# Mutational analysis of a minibinder against a Rhodococcus endonuclease domain-containing protein

The target was an endonuclease domain-containing protein from Rhodococcus, possibly a single domain of it: MTGVGGLDRILALVDGGAASPPETHTRLLLIRAGLPAPETQIEVFDGDRFVARADLGWKQWRVLVEYDGSHHWTDPAQRTSDIERYALLPELGWTVIRVGADLLDRRSGVLVERVRDALRRAGAPV

The starting design was a 72-residue minibinder: SRHWRRIERILLDELQEELEEVDIEDLEKVYKIFEKAVKENFKGYDPKELEKLLKEMRKIFEKELKKKKKRQ

Predicted structure:
Amino acid sequence: MTGVGGLDRILALVDGGAASPPETHTRLLLIRAGLPAPETQIEVFDGDRFVARADLGWKQWRVLVEYDGSHHWTDPAQRTSDIERYALLPELGWTVIRVGADLLDRRSGVLVERVRDALRRAGAPV
Amino acid sequence: SRHWRRIERILLDELQEELEEVDIEDLEKVYKIFEKAVKENFKGYDPKELEKLLKEMRKIFEKELKKKKKRQ
Repeated sequence: MTGVGGLDRILALVDGGAASPPETHTRLLLIRAGLPAPETQIEVFDGDRFVARADLGWKQWRVLVEYDGSHHWTDPAQRTSDIERYALLPELGWTVIRVGADLLDRRSGVLVERVRDALRRAGAPV
Repeated sequence: SRHWRRIERILLDELQEELEEVDIEDLEKVYKIFEKAVKENFKGYDPKELEKLLKEMRKIFEKELKKKKKRQ
């Protein structure tokens, strides 16, 4: 937050507001905690092969945040493929933080600190 | 929903904090930038909930404007 950080922060709050309410809630919580504004809908590849699309994250630090109640996980065929893909993400160097309703609604401080720790370990200035 | 209520609280708190930091000559510009961004980015949400948020944002702006005018 240098120079115009306050204006940049409030504008970042509304970018990506078209995402689902729990995804938006998670994103705003992270921004309000002073973390770098996350990117949305991050696509991860292994070479030319598509592996996953995560709700939120930072490509720069290979950290992803995924709300576990996403409707994308209800397709049985897609769910099986996603399980295999998420086993691959750590092998590709990605840290994945999965967010459920309990963590988001009742333990948001724990969520924030898990994300901060992951970012810090990846070299982010947090 | 409960997520929307949390989103609403966060947006209103951040707006208030930002408006408290800006000078009176910039107050309306900052407010209008944020208002426009909220309208554009949340237009897919429930219209009644968005309208309530915009009303609360206006109240925050008007209160802060009065506060800063007294300081001049």

Every structure and binding outcome described here came from computation rather than experiment.

## The second helix and the adjoining loop

The first variant, I33A+N41Q, was predicted to bind better than the starting design and became the working design. Both mutations lay in the binder's second helix. I33 had rested against target L11, whereas A33 met target L7. Q41 retained the asparagine's contact with target V14, reached target G16 and formed hydrogen bonds to the target backbone at G16 and G17. Its extra methylene plausibly brought the amide within range of this loop, although neither mutation was tested alone. Meanwhile, binder F42 lost contact with target V14, and binder Y45 lost its hydrogen bonds to target A19 and T24.

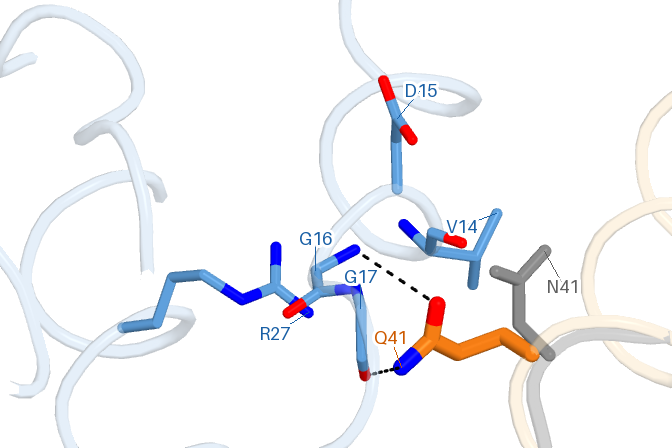
N41Q near target V14, G16 and G17, with the old side chain in gray, the new one in orange and target residues in blue. These views use one predicted model apiece and draw its polar contacts as dashes; the description keeps to bonds found in a majority of the models.

With F42D+Y45D, computed binding went down sharply. Binder F42, in the second helix, had lain against target T24, and Y45, in the following loop, against target P21. The variant could not be placed reliably on the target. Two short carboxylates were probably poor substitutes for aromatic rings, since they cover less surface and are costly to remove from water.

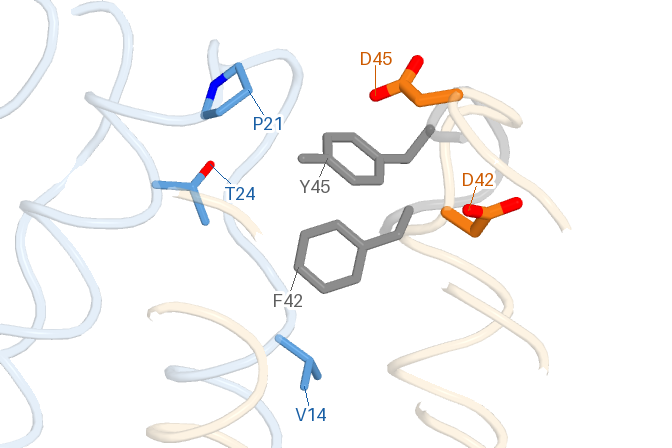
F42D+Y45D beside target V14, P21 and T24.

Q41D+L50V left computed binding essentially unchanged and was not adopted. D41 kept the contact with target V14 and the backbone hydrogen bond to G17 but gave up both interactions with G16. Position 50, in the binder's third helix, had no persistent target partner with either residue. Binder Y45 recovered its hydrogen bonds to target A19 and T24, and binder L15 met target I10, which may have offset the loss.

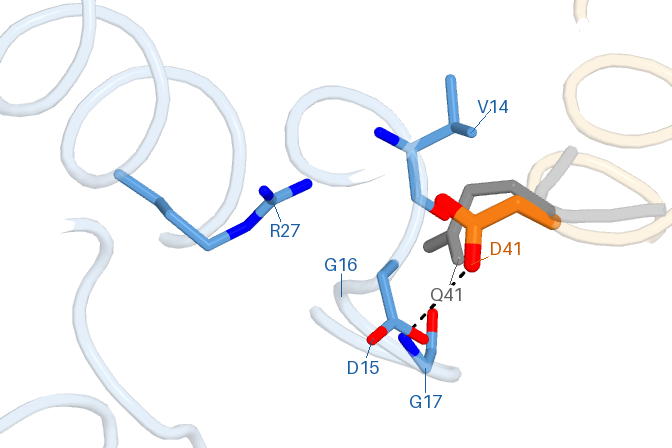
Q41D near target V14, G16 and G17.

## The hydrophobic faces of the helices

I10E+A37Q came out far behind the working design in the prediction. Binder I10, in the first helix, had packed against target L28 and R32, and binder A37 against target V14. No dependable model of the new complex emerged. Although glutamate can pair with arginine, a charge beside target L28 may have been unfavorable, or the glutamine may have crowded target V14.

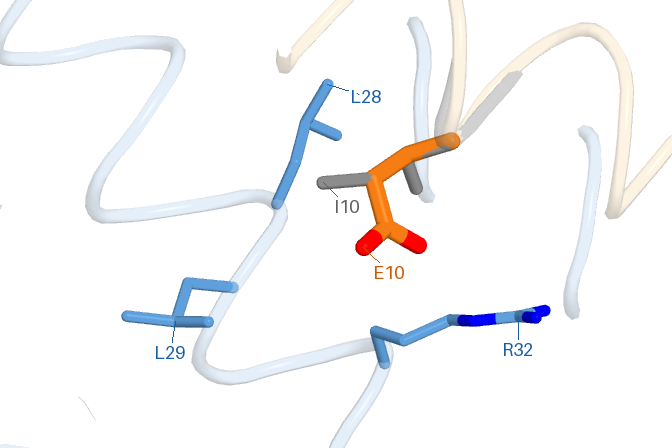
I10E overlaid on the earlier design's pose, with target L28, L29 and R32.

I7Q+I10W was predicted to destabilize the complex severely. Binder I7 had occupied a patch formed by target P21, T24, H25 and L28, one helical turn from binder I10. The variant's binding mode was uncertain, but a polar amide in that largely nonpolar patch and a bulky indole beside it were both plausible liabilities.

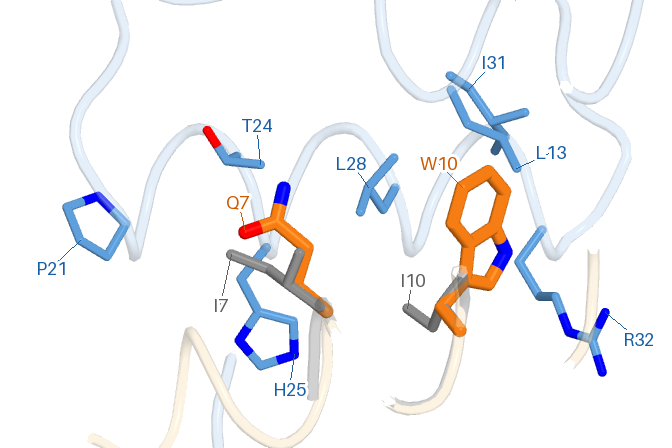
I7Q+I10W overlaid on the earlier design's pose, with target P21, T24, H25, L28 and R32.

The second-helix pair F34I+V38T was predicted to bind worse. Binder F34 had covered target I10 and V14, while V38 only grazed the latter. The new contacts could not be assigned with confidence. Isoleucine may have lacked the reach of phenylalanine, and threonine brought a hydroxyl toward a nonpolar surface.

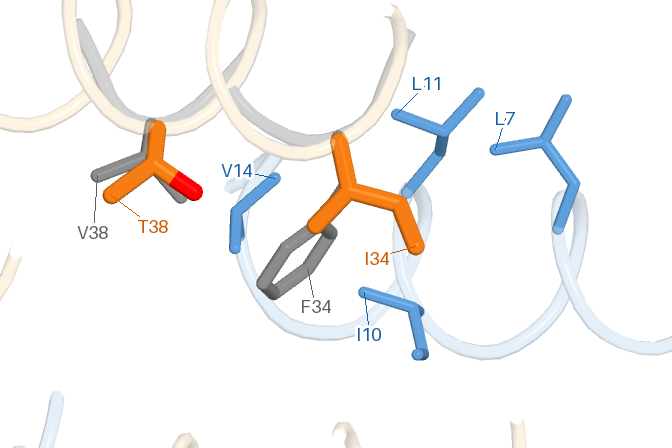
F34I+V38T facing target L7, I10, L11 and V14.

For H3I+F34M, computed binding fell steeply. Binder H3, near the start of the first helix, had contacted target P21, P22 and L104 and formed a hydrogen bond to target H25. Isoleucine offers neither a flat ring nor a polar group, which might account for the result. However, the residue covering target I10 and V14 changed too, and no reliable complex was obtained, so the two effects could not be separated.

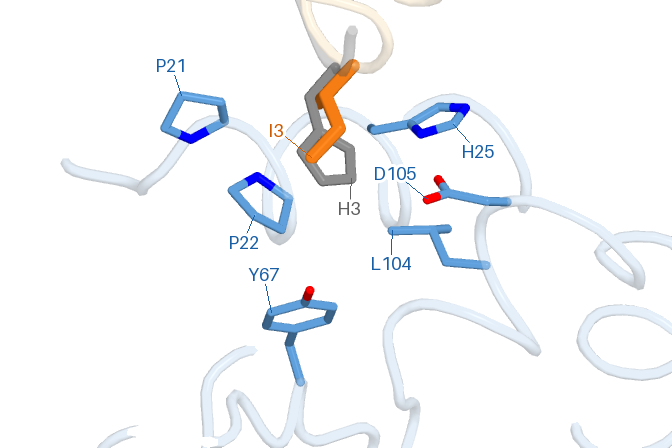
H3I among target P21, P22, H25 and L104.

E18L+F42A was predicted to impair binding. In the binder's first helix, L18 contacted target G6 and I10 just as the glutamate had, whereas A42 lost the phenylalanine's contact with target T24. Removing the ring therefore seemed the likelier cause. Other contacts shifted as well: a salt bridge from binder D13 to target R32 disappeared, and one from binder E21 to target R9 appeared.

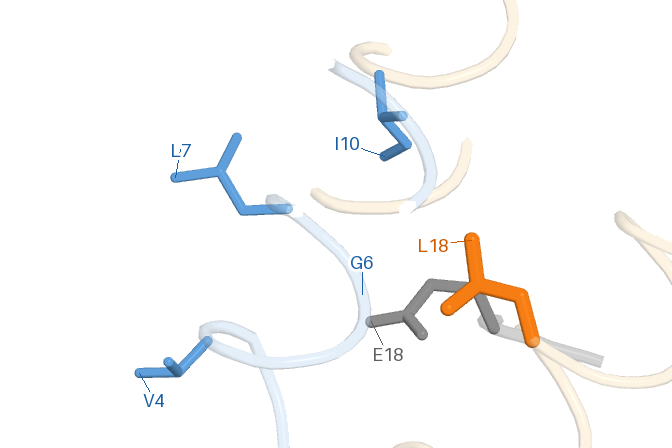
E18L beside target G6, L7 and I10.

## The amino-terminal site and the charged flank

H3Y+D13E came out ahead in the prediction and was carried forward. Y3 preserved the histidine's packing against target P21, P22 and L104, also lay against H25 and D105, and hydrogen-bonded to D105 instead of H25. E13 maintained the aspartate's salt bridge to target R32. In addition, binder R6 paired with target D105 and binder L11 reached target V14. The broader coverage by the larger ring suggested a contribution from tyrosine, though D13E could also have helped.

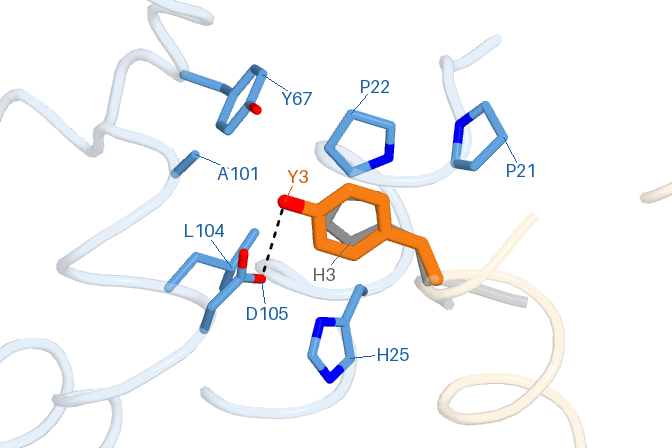
H3Y among target P21, P22, H25, L104 and D105.

Adding E13Y+V38I to this working design sent computed binding far down. The tyrosine removed the carboxylate that had paired with target R32, and the isoleucine enlarged a side chain at the edge of target V14. Lost charge complementarity or crowding could each have contributed, but the variant's placement was too uncertain to distinguish them.

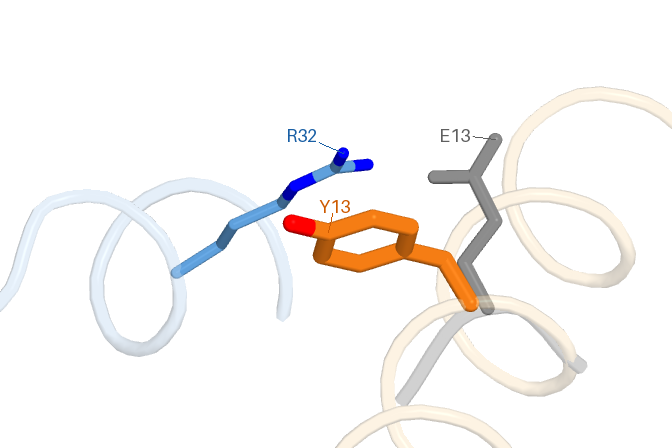
E13Y next to target R32.

## The central groove and its margins

V30L+A37G was predicted to stabilize the complex, and both second-helix mutations entered the working design. V30 had only brushed target T2, L7 and I10, whereas the longer L30 settled against L7 and I10. G37 retained little of the alanine's contact with target V14. Binder F34 gained target L13, while binder L11 lost target V14. Leucine plausibly filled space that valine could not reach; glycine usually weakens helices, and the contacts revealed no benefit from it.

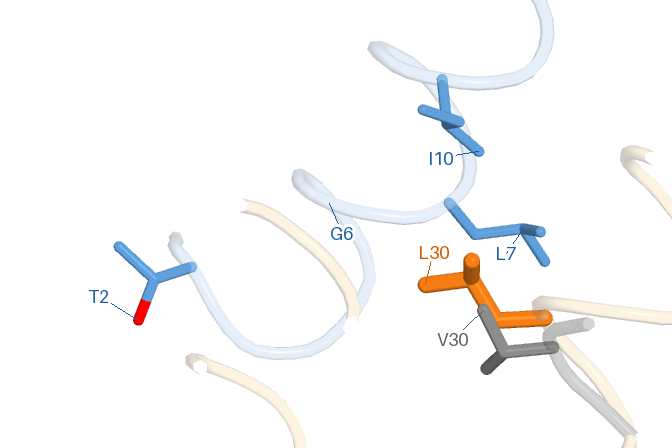
V30L facing target T2, G6, L7 and I10.

The first-helix variant L11W+L15F came out behind in the prediction. W11 kept the leucine's contact with target L28 and added a hydrogen bond to the backbone of target L13, but F15 lost even the marginal contact of L15 with target I10. Among other shifts, binder E14 lost its salt bridge to target R32 and binder Q41 its contact with target V14, while binder E17 paired with target R9. The two large rings may have disturbed the fit of the helices.

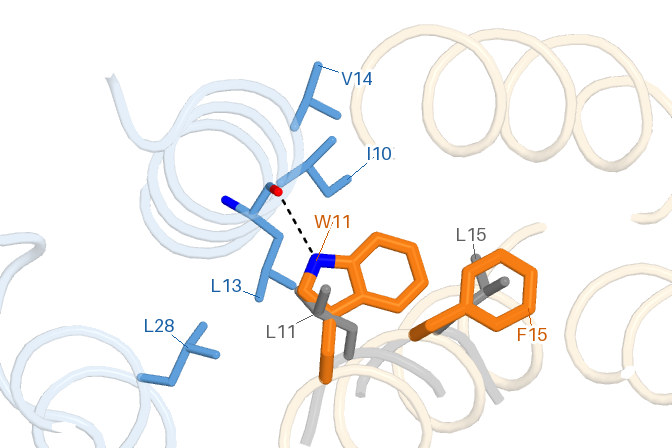
L11W+L15F near target I10, L13, V14 and L28.

Y3N+L11V was predicted to bind much worse. Binder Y3 had spanned target P21, P22, H25, L104 and D105, and binder L11 had met target L28. The model gave no trustworthy arrangement for the variant. Both replacements were smaller and probably left these surfaces poorly covered.

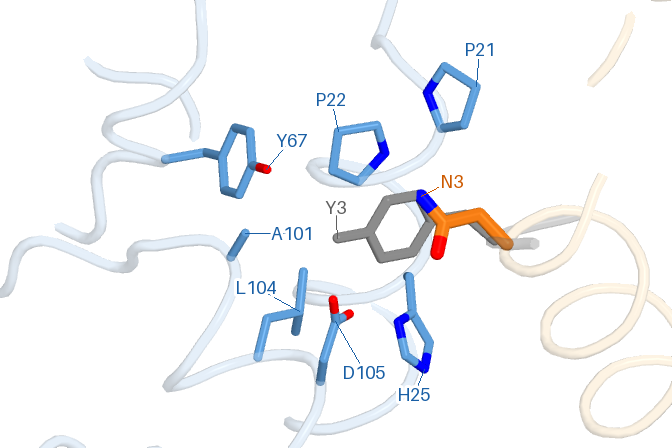
Y3N overlaid on the earlier design's pose, with target P21, P22, H25, L104 and D105.

Computed binding dropped greatly with R6Q+L11I. Binder Q6 still lay against target H25 but lacked the arginine's salt bridge to target D105, and I11 still contacted target L28. Binder Y3 gained a hydrogen bond to target Y67, while binder R9 came close to the like-charged target R32. These electrostatic changes could not be separated from the effect of a β-branched residue at position 11. Tryptophan, valine and isoleucine there had each accompanied a loss, suggesting that the shape of leucine mattered.

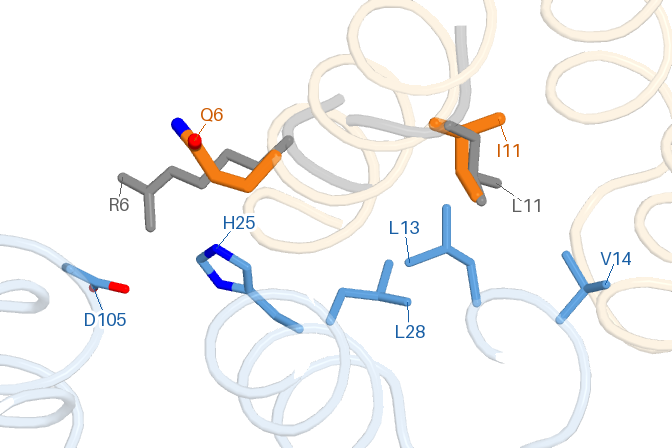
R6Q+L11I near target L13, V14, H25, L28 and D105.

E18I+K59E was predicted to improve binding and was retained. Binder E18 had contacted target G6 and I10; I18 lay against target R9 and I10, where a hydrocarbon side chain could suit both the arginine's aliphatic stem and the isoleucine. Binder I10, D26 and L30 gained contacts with target L29, G3 and G6, respectively, although binder E14 lost its salt bridge to target R32. Position 59, in the binder's third helix, made no lasting target contact before or after, so any contribution from it was presumably indirect.

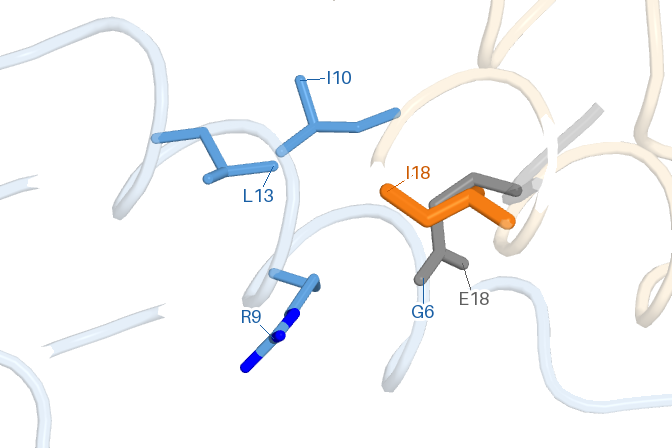
E18I beside target G6, R9, I10 and L13.

With R6G+F34M, computed binding went up, and the variant became the working design. Binder G6 only skimmed target H25, giving up the arginine's packing and its salt bridge to target D105, and binder Y3 lost its hydrogen bond to that aspartate. M34 covered target I10 and L13, where F34 had covered I10 and V14. Binder E14 and E17 both gained salt bridges to target R32. Flexible methionine may have let the helices settle differently, although the mutations were not separated. The result suggested that neither F34M nor the loss of binder R6 had by itself caused the earlier steep declines.

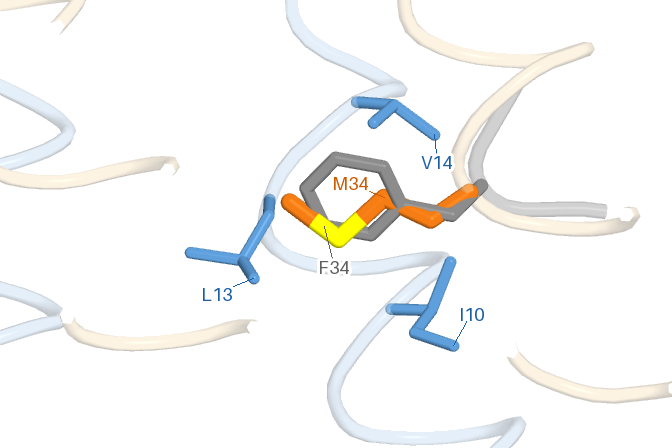
F34M facing target I10, L13 and V14.

## The interface as a whole

The best design combined H3Y+R6G+D13E+E18I+V30L+I33A+F34M+A37G+N41Q+K59E. It was predicted to bind far better than the starting design, and its interface was modelled with confidence.

Its sequence was: SRYWRGIERILLEELQEILEEVDIEDLEKLYKAMEKGVKEQFKGYDPKELEKLLKEMREIFEKELKKKKKRQ

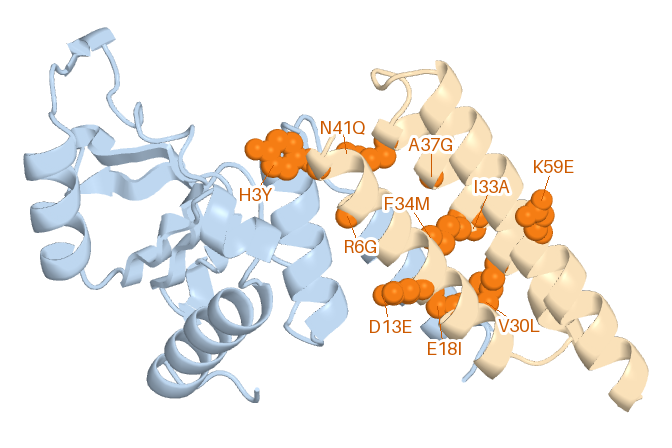
The whole final complex, with the target in pale blue, the binder in pale orange and side chains that differ from the start as orange spheres.

Because mutations were made in pairs, preferences at single positions remained inferences. Along the binder's first helix, the predictions favored an aromatic ring at position 3, where tyrosine ultimately covered target P21, P22 and L104 and hydrogen-bonded to target Y67. They also favored aliphatic binder I7, I10 and L11 around target L28, flanked by glutamates at 13, 14, 17 and 21 that collectively paired with target R9 and R32.

The target's amino-terminal helix was best matched by nonpolar binder I18, L30 and M34. Its glycine-containing loop suited a hydrogen-bonding residue at binder position 41, with binder F42 and Y45 covering target T24 and P21 nearby. The predictions disfavored variants that put polar residues at binder positions 7 or 10, crowded 10, 11 or 15 with large rings, replaced L11, removed the charge at 13, or stripped the rings from 3, 42 or 45.